# Side-chain swaps in a minibinder for a response regulator

The target was a two-component system response regulator from Bacteria candidate phyla, possibly a single domain of it.

Target sequence: MIATEVKILVVEDENIVAMDIKCMLMKLGYDVLGVVSNGEHAVKQAEIMSPDLILMDIIIKGSIDGIEAACRIRTKFKIPIIFLTAHSDQKTRQRAKMAEPNGYLLKPFHEAELDQVIKLSLGPKAN

Starting binder: QKKKRKANRFRTRKLETRLQYLIRAANNLYFLEKNKEKYGYSDEELKEAREYYEKNLEELKYLLGL

Computed backbone of the complex, before any changes:
């Protein structure tokens, strides 16, 4: 029972991981707008759904990865993006850092970690 | 002997991570089933998710020799 909730788009192509993230978000009281599994769809859905925040897996299927998708989204919108990362090579980590995300999380992560990074990425609510 | 032990430790860590997600998936399904009306899940959606979970669990059991 939450009168106001943050609306989050999840970009993750592993269904079991996506379900885990979605459940953590719901338990924390966030509104999960959807789960998308590739970067091009993520860009399209960010425009359509206007989320307050995006959880973006760096390595996803499709023609563009999560970093490229994040760059495209930031060109048009001011939506905070948190990268979800696994153990990846140094090139990918450098690309992610150069994109200057609002936060990032190493998978697997726990509920408290997720909540903390989301709150830091949104900053103080100034309504 | 030594090389097999290194490969077993690496494989065990990879399988442990996958097991962590599968354990979470079981808890997540239980949570969703208890709260399906609150979050707008249909019985068909939950059945599909459980079948997916069971398929992944059977695969992991096979890989672990169980």
């Amino acid at each position: 029972m939450i009168a106001t909730e943050v609306k989050i788009l999840v970009v993750e192509d592993e269904n079991i991981v996506a379900m885990d993230i979605k459940c953590m978000l719901m338990k924390l009281g966030y509104d999960v707008l959807g789960v998308v599994s590739n970067g091009e769809h993520a860009v399209k859905q960010a425009e359509i759904m206007s989320p307050d925040l995006i959880l973006m897996d760096i390595i996803i299927k499709g023609s563009i990865d999560g970093i490229e998708a994040a760059c495209r989204i930031r060109t048009k919108f001011k939506i905070p993006i948190i990268f979800l990362t696994a153990h990846s090579d140094q090139k990918t980590r450098q690309r992610a850092k150069m994109a200057e995300p609002n936060g990032y999380l190493l998978k697997p992560f726990h509920e408290a970690e997720l909540d903390q990074v989301i709150k830091l990425s949104l900053g103080p609510k100034a309504n | 002997q030594k090389k097999k032990r290194k490969a077993n430790r690496f494989r065990t860590r990879k399988l442990e991570t996958r097991l962590q997600y599968l354990i979470r998936a079981a808890n997540n399904l239980y949570f969703l089933e208890k709260n399906k009306e609150k979050y707008g899940y249909s019985d068909e959606e939950l059945k599909e998710a459980r079948e997916y979970y069971e398929k992944n669990l059977e695969e992991l059991k096979y890989l672990l020799g169980l």

Nobody measured binding here; every structure and outcome came from a computational prediction.

## 1. Y52F

We began in the binder's second helix, where Y52 rested against the target's N15 and I16. With Y52F, the predicted hold on the target was weaker. No reliable pose emerged, so we could only suspect that the hydroxyl had helped accommodate a bulky ring.

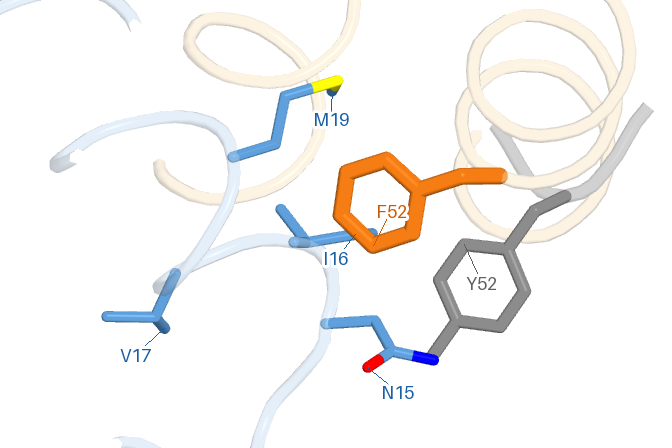
Y52F overlaid on the earlier pose near target N15, I16, V17 and M19, with the old side chain gray, the new one orange and target residues blue. Here and below, any dashes link polar atoms that lie close in one sampled model; the text follows the consensus of the predictions, so the two can differ.

## 2. Y21F, L22I and N28D

In the first helix, Y21 lay against target V17, D20 and P108, L22 touched I16, and N28 hydrogen-bonded to D20 while contacting C23. The combined mutant was predicted to associate less readily than the baseline, still our starting design. Its placement was uncertain. N28D may have brought negative charges together, but no swap could be blamed alone.

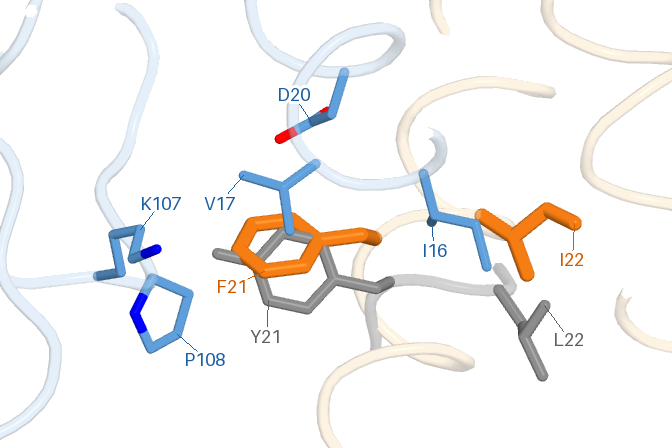
Y21F and L22I beside target I16, V17, D20, K107 and P108.

## 3. Y52A

Back at Y52, alanine replaced the ring lying on target N15 and I16. With this swap, the complex was expected to form more readily, and the mutant became the baseline. A52 touched only N15. Perhaps the site was cramped for a ring, with or without its hydroxyl, and a methyl group let the helix settle.

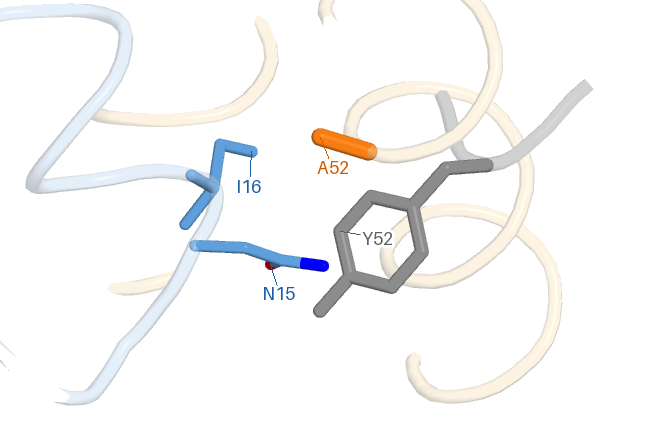
Y52A next to target N15 and I16.

## 4. Y39F

Y39, in the first helix, leaned on the target's M26. In the Y39F mutant, the modelled hold was about unchanged, so we kept the baseline. F39 still met M26, although binder L22 lost touch with target I16. The hydroxyl seemed dispensable here.

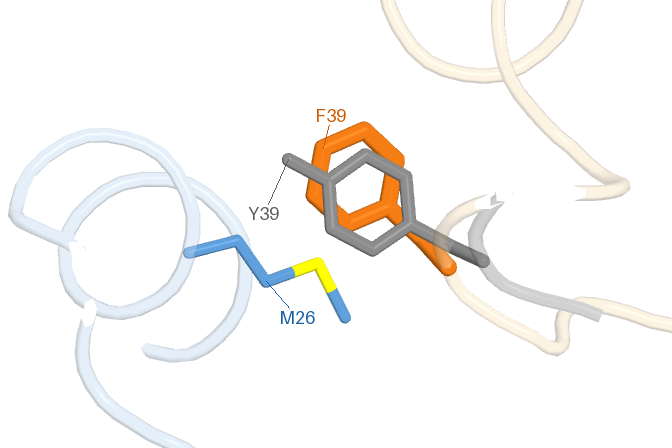
Y39F at target M26, with the old binder overlaid on the new pose.

## 5. L32H

Binder L32, also in the first helix, sat against target C23. The L32H mutant was predicted to associate far less readily than the baseline. It had no dependable pose, but a rigid, polar imidazole plausibly suited this greasy patch poorly.

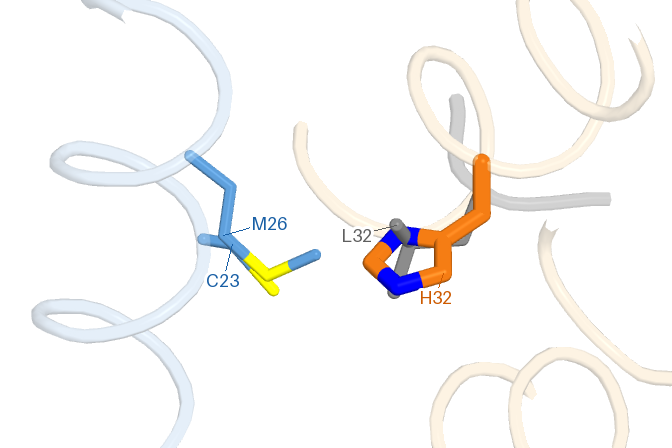
L32H near target C23 and M26.

## 6. Y21F

In the baseline, Y21 covered target I16, V17, D20 and P108. With Y21F alone, the complex was expected to form less readily. F21 kept all those neighbors and even reached K107, so the contacts did not explain the loss. The hydroxyl may have suited the partly polar surroundings.

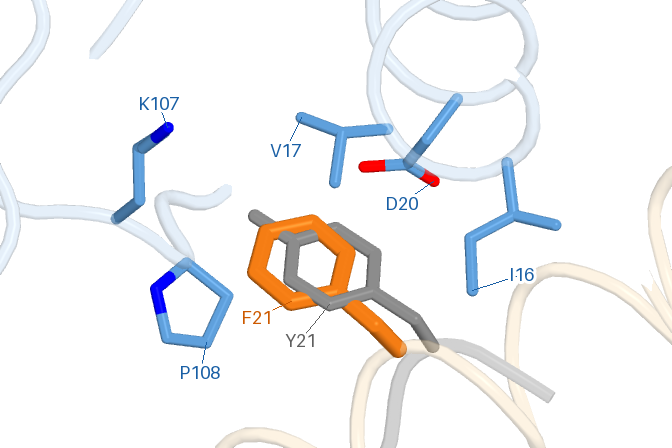
Y21F among target I16, V17, D20, K107 and P108.

## 7. Y21N

Next came asparagine in place of that same tyrosine, which spanned target I16, V17, D20 and P108. The mutant's computed hold was far weaker, and its position could not be trusted. Polarity alone apparently could not replace a broad ring over these largely nonpolar residues.

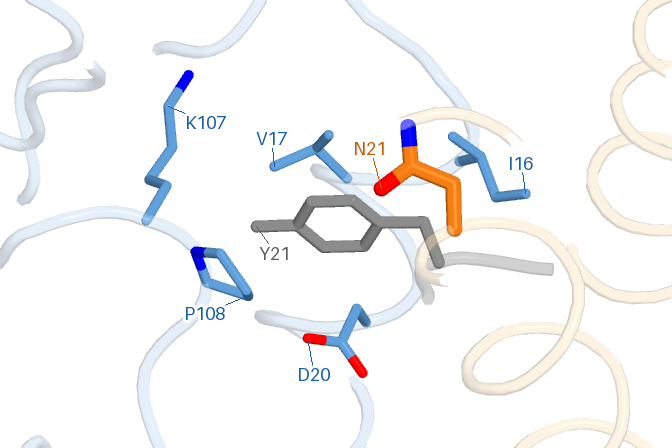
Y21N overlaid on the earlier pose by target I16, V17, D20, K107 and P108.

## 8. F31W

F31, in the first helix, rested on the target's K27. The F31W mutant was predicted to associate more readily, and we carried it forward. W31 reached target M26 as well as K27. The larger indole probably covered more of the methionine and the lysine's hydrocarbon stem.

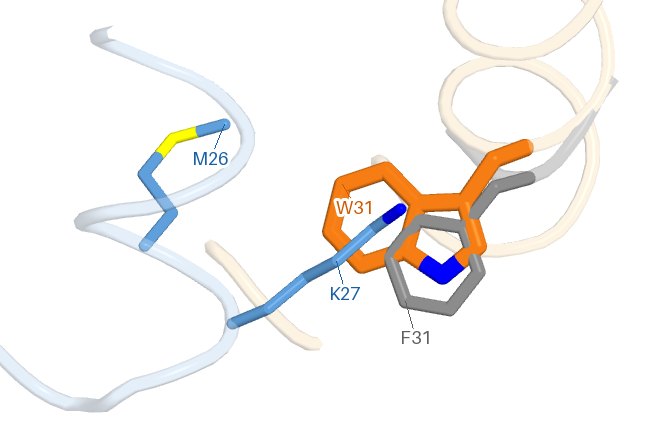
F31W alongside target M26 and K27.

## 9. Y41F

In the loop between the binder's helices, Y41 now touched only target M26. With Y41F, the complex was expected to form about as readily, and the baseline stood. F41 contacted target K22 and M26, suggesting that the ring did the useful work.

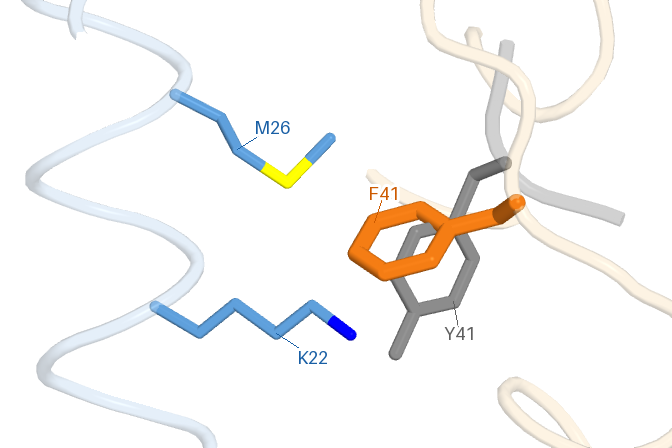
Y41F beside target K22 and M26.

## 10. A25G

A25, midway along the first helix, pressed against target I16. In the A25G mutant, the predicted hold was stronger, giving us a new baseline. G25 merely grazed target I16 and M19, but look at what happened elsewhere: binder R18 gained a salt bridge to target E14, R24 reached P108, and L32 reached M19. Glycine usually destabilizes helices, yet here it may have allowed a closer fit.

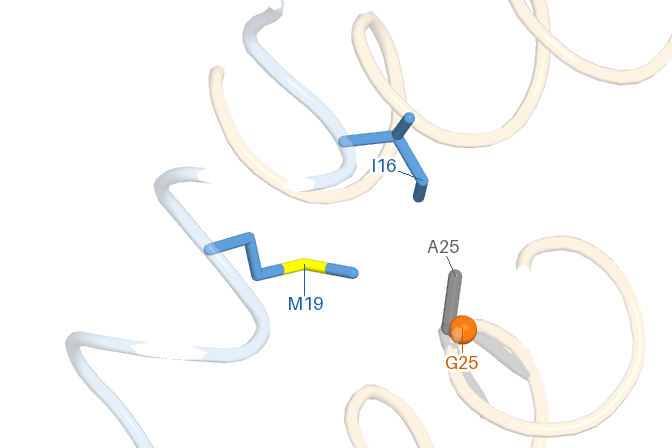
A25G facing target I16 and M19.

## 11. W31D

Binder W31 by now lay across target C23, M26 and K27. The W31D mutant was predicted to associate far less readily than the baseline. D31 formed a salt bridge with K27 but gave up the ring's packing, and binder L32 lost target M19. An exposed charge pair was apparently a poor trade for nonpolar coverage.

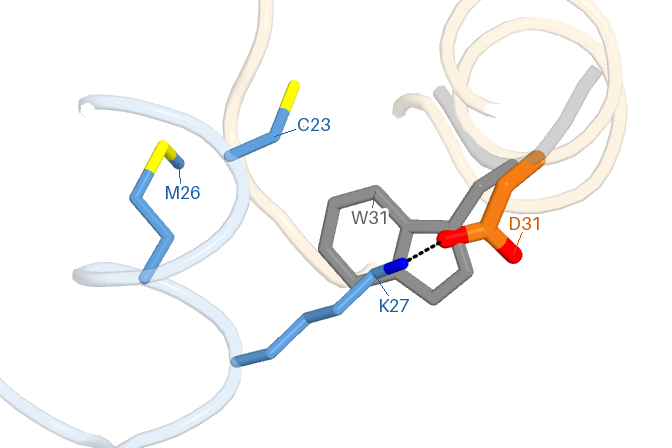
W31D near target C23, M26 and K27.

## 12. N56G

N56, in the second helix, touched the target's I16. With N56G, the complex was expected to form less readily. G56 made no lasting contact, and binder Q20 and R24 both left target P108. Unlike position 25, this spot seemed to need a side chain, for packing or helix stability.

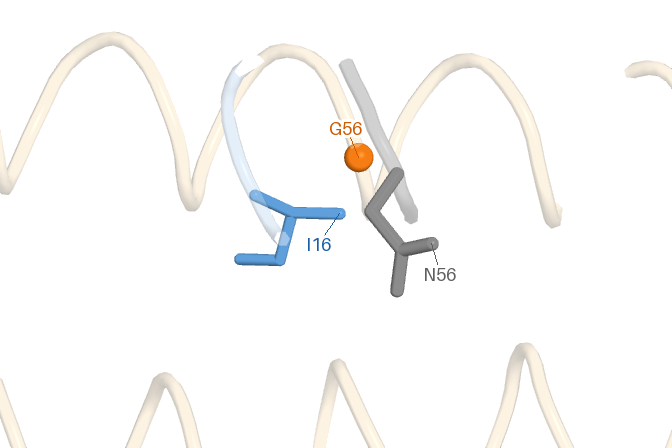
N56G opposite target I16.

## 13. T12L, Q20I and K55E

Binder Q20, in the first helix, contacted target P108, while T12 and second-helix K55 had no steady partners. With all these swaps, the modelled hold was stronger, and they entered the baseline together. I20 stayed on P108, E55 hydrogen-bonded to target N15, and L12 remained uninvolved. Binder R24 lost its packing on target D20 and P108 but kept its polar bonds. Either the new hydrogen bond or a greasier partner for proline could have helped.

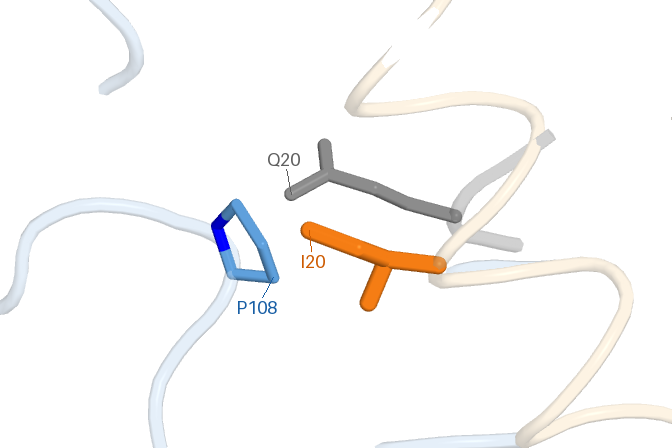
Q20I against target P108.

## 14. I20Q, Y21N and A52V

Here binder I20 began on target P108, Y21 on I16, V17, D20 and P108, and A52 on N15. The combined mutant was predicted to associate far less readily than the baseline.

Q20 lost steady contact, N21 retained only I16, and V52 added I16. Binder R24 regained packing on target D20 and N56 bonded to N15, but the R18 salt bridge, R24's backbone bond to target F109 and Y39's contact all vanished. Given its earlier solo result, Y21N was the likeliest culprit.

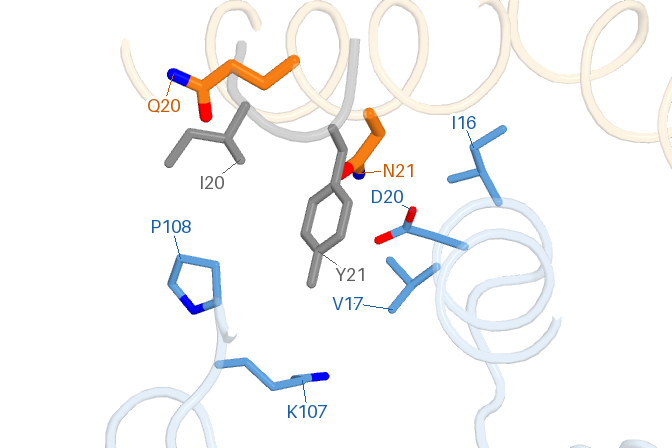
Y21N and I20Q near target I16, V17, D20, K107 and P108.

## 15. R13F, Y21Q and Y39Q

In the first helix, R13 just brushed target H87, Y21 occupied its usual patch, and Y39 lay on M26. With these swaps, the complex was expected to form far less readily. F13 settled on H87, binder R24 packed on target D20, and A52 reached I16. However, Q21 retained only I16 and V17, and Q39 left M26. Losing both tyrosine rings probably outweighed the gains.

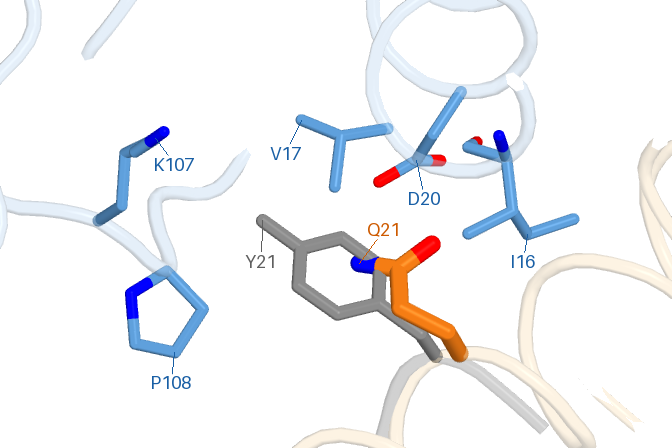
Y21Q by target I16, V17, D20, K107 and P108.

## 16. F10E, L32M and Y41F

Binder F10, early in the first helix, had no stable target contact; L32 met target M19 and C23, and Y41 met M26. This mutant's predicted hold was stronger, and it became the baseline.

E10 stayed clear, while M32 and F41 kept their predecessors' partners. Binder W31 shifted from target M26 to C23, and A52 gained I16. Y41F alone had been neutral, so a flexible methionine or a more polar surface may have helped, though the contacts left this open.

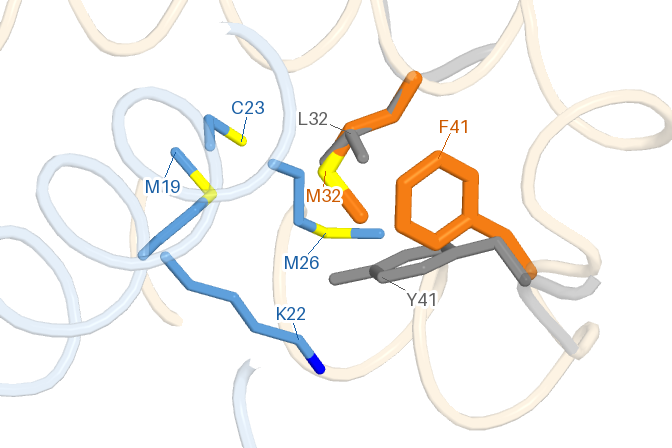
L32M and Y41F beside target M19, K22, C23 and M26.

## 17. E10G, R24M and E55D

Binder R24, in the first helix, formed a salt bridge with target D20 and a hydrogen bond to the F109 backbone. E55 bonded to target N15, and E10 had no partner. The combined mutant was predicted to associate less readily, so the baseline stood.

The binder's M24 only skimmed target D20, M24, P108 and F109. Neither D55 nor G10 held a contact, although binder N28 gained target M19. The lost polar bonds offered a plausible explanation, without singling out one swap.

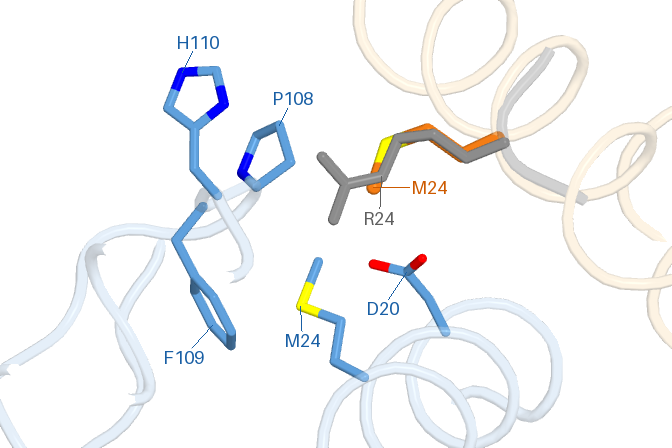
R24M near target D20, M24, P108, F109 and H110.

## What the predictions favored

Mutant 16 was the best overall, carrying F10E, T12L, Q20I, A25G, F31W, L32M, Y41F, Y52A and K55E. It was predicted to bind far better than the starting design, with a confidently modelled interface.

Final binder: QKKKRKANRERLRKLETRLIYLIRGANNLYWMEKNKEKYGFSDEELKEAREAYEENLEELKYLLGL

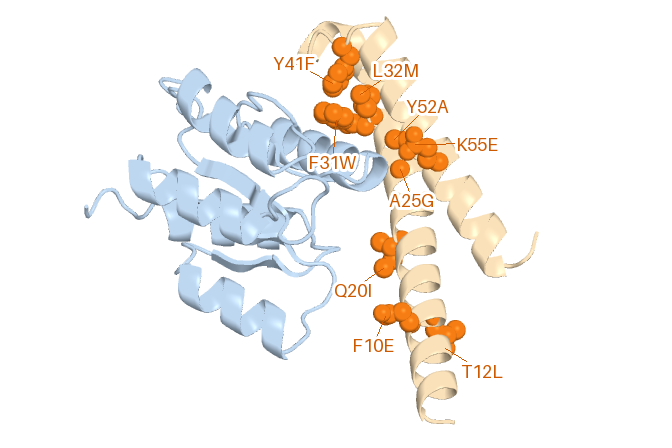
The final complex, with the target pale blue, the binder pale orange and side chains that differ from the start as orange spheres.

So what did this target want? The predictions favored tyrosine at binder position 21, over target I16, V17, D20 and P108, and tryptophan at 31, by C23 and K27. A nonpolar chain at 32 suited target M19 and C23, while either tyrosine or phenylalanine at 39 and 41 served M26. Near target N15 and I16, small residues were preferred at binder positions 25 and 52, with asparagine retained at 56.

Polar partners completed the modelled interface: binder R24 and N28 for target D20, R18 for E14, E45 for K22, and E55 for N15. These, like binder I20 on target P108, were never tested singly. Binder E59 remained near the like-charged target E14, an unexplored possible liability.

The predictions argued against shrinking binder 21 or removing its hydroxyl, and against aspartate at 31, histidine at 32, a ring at 52 or glycine at 56.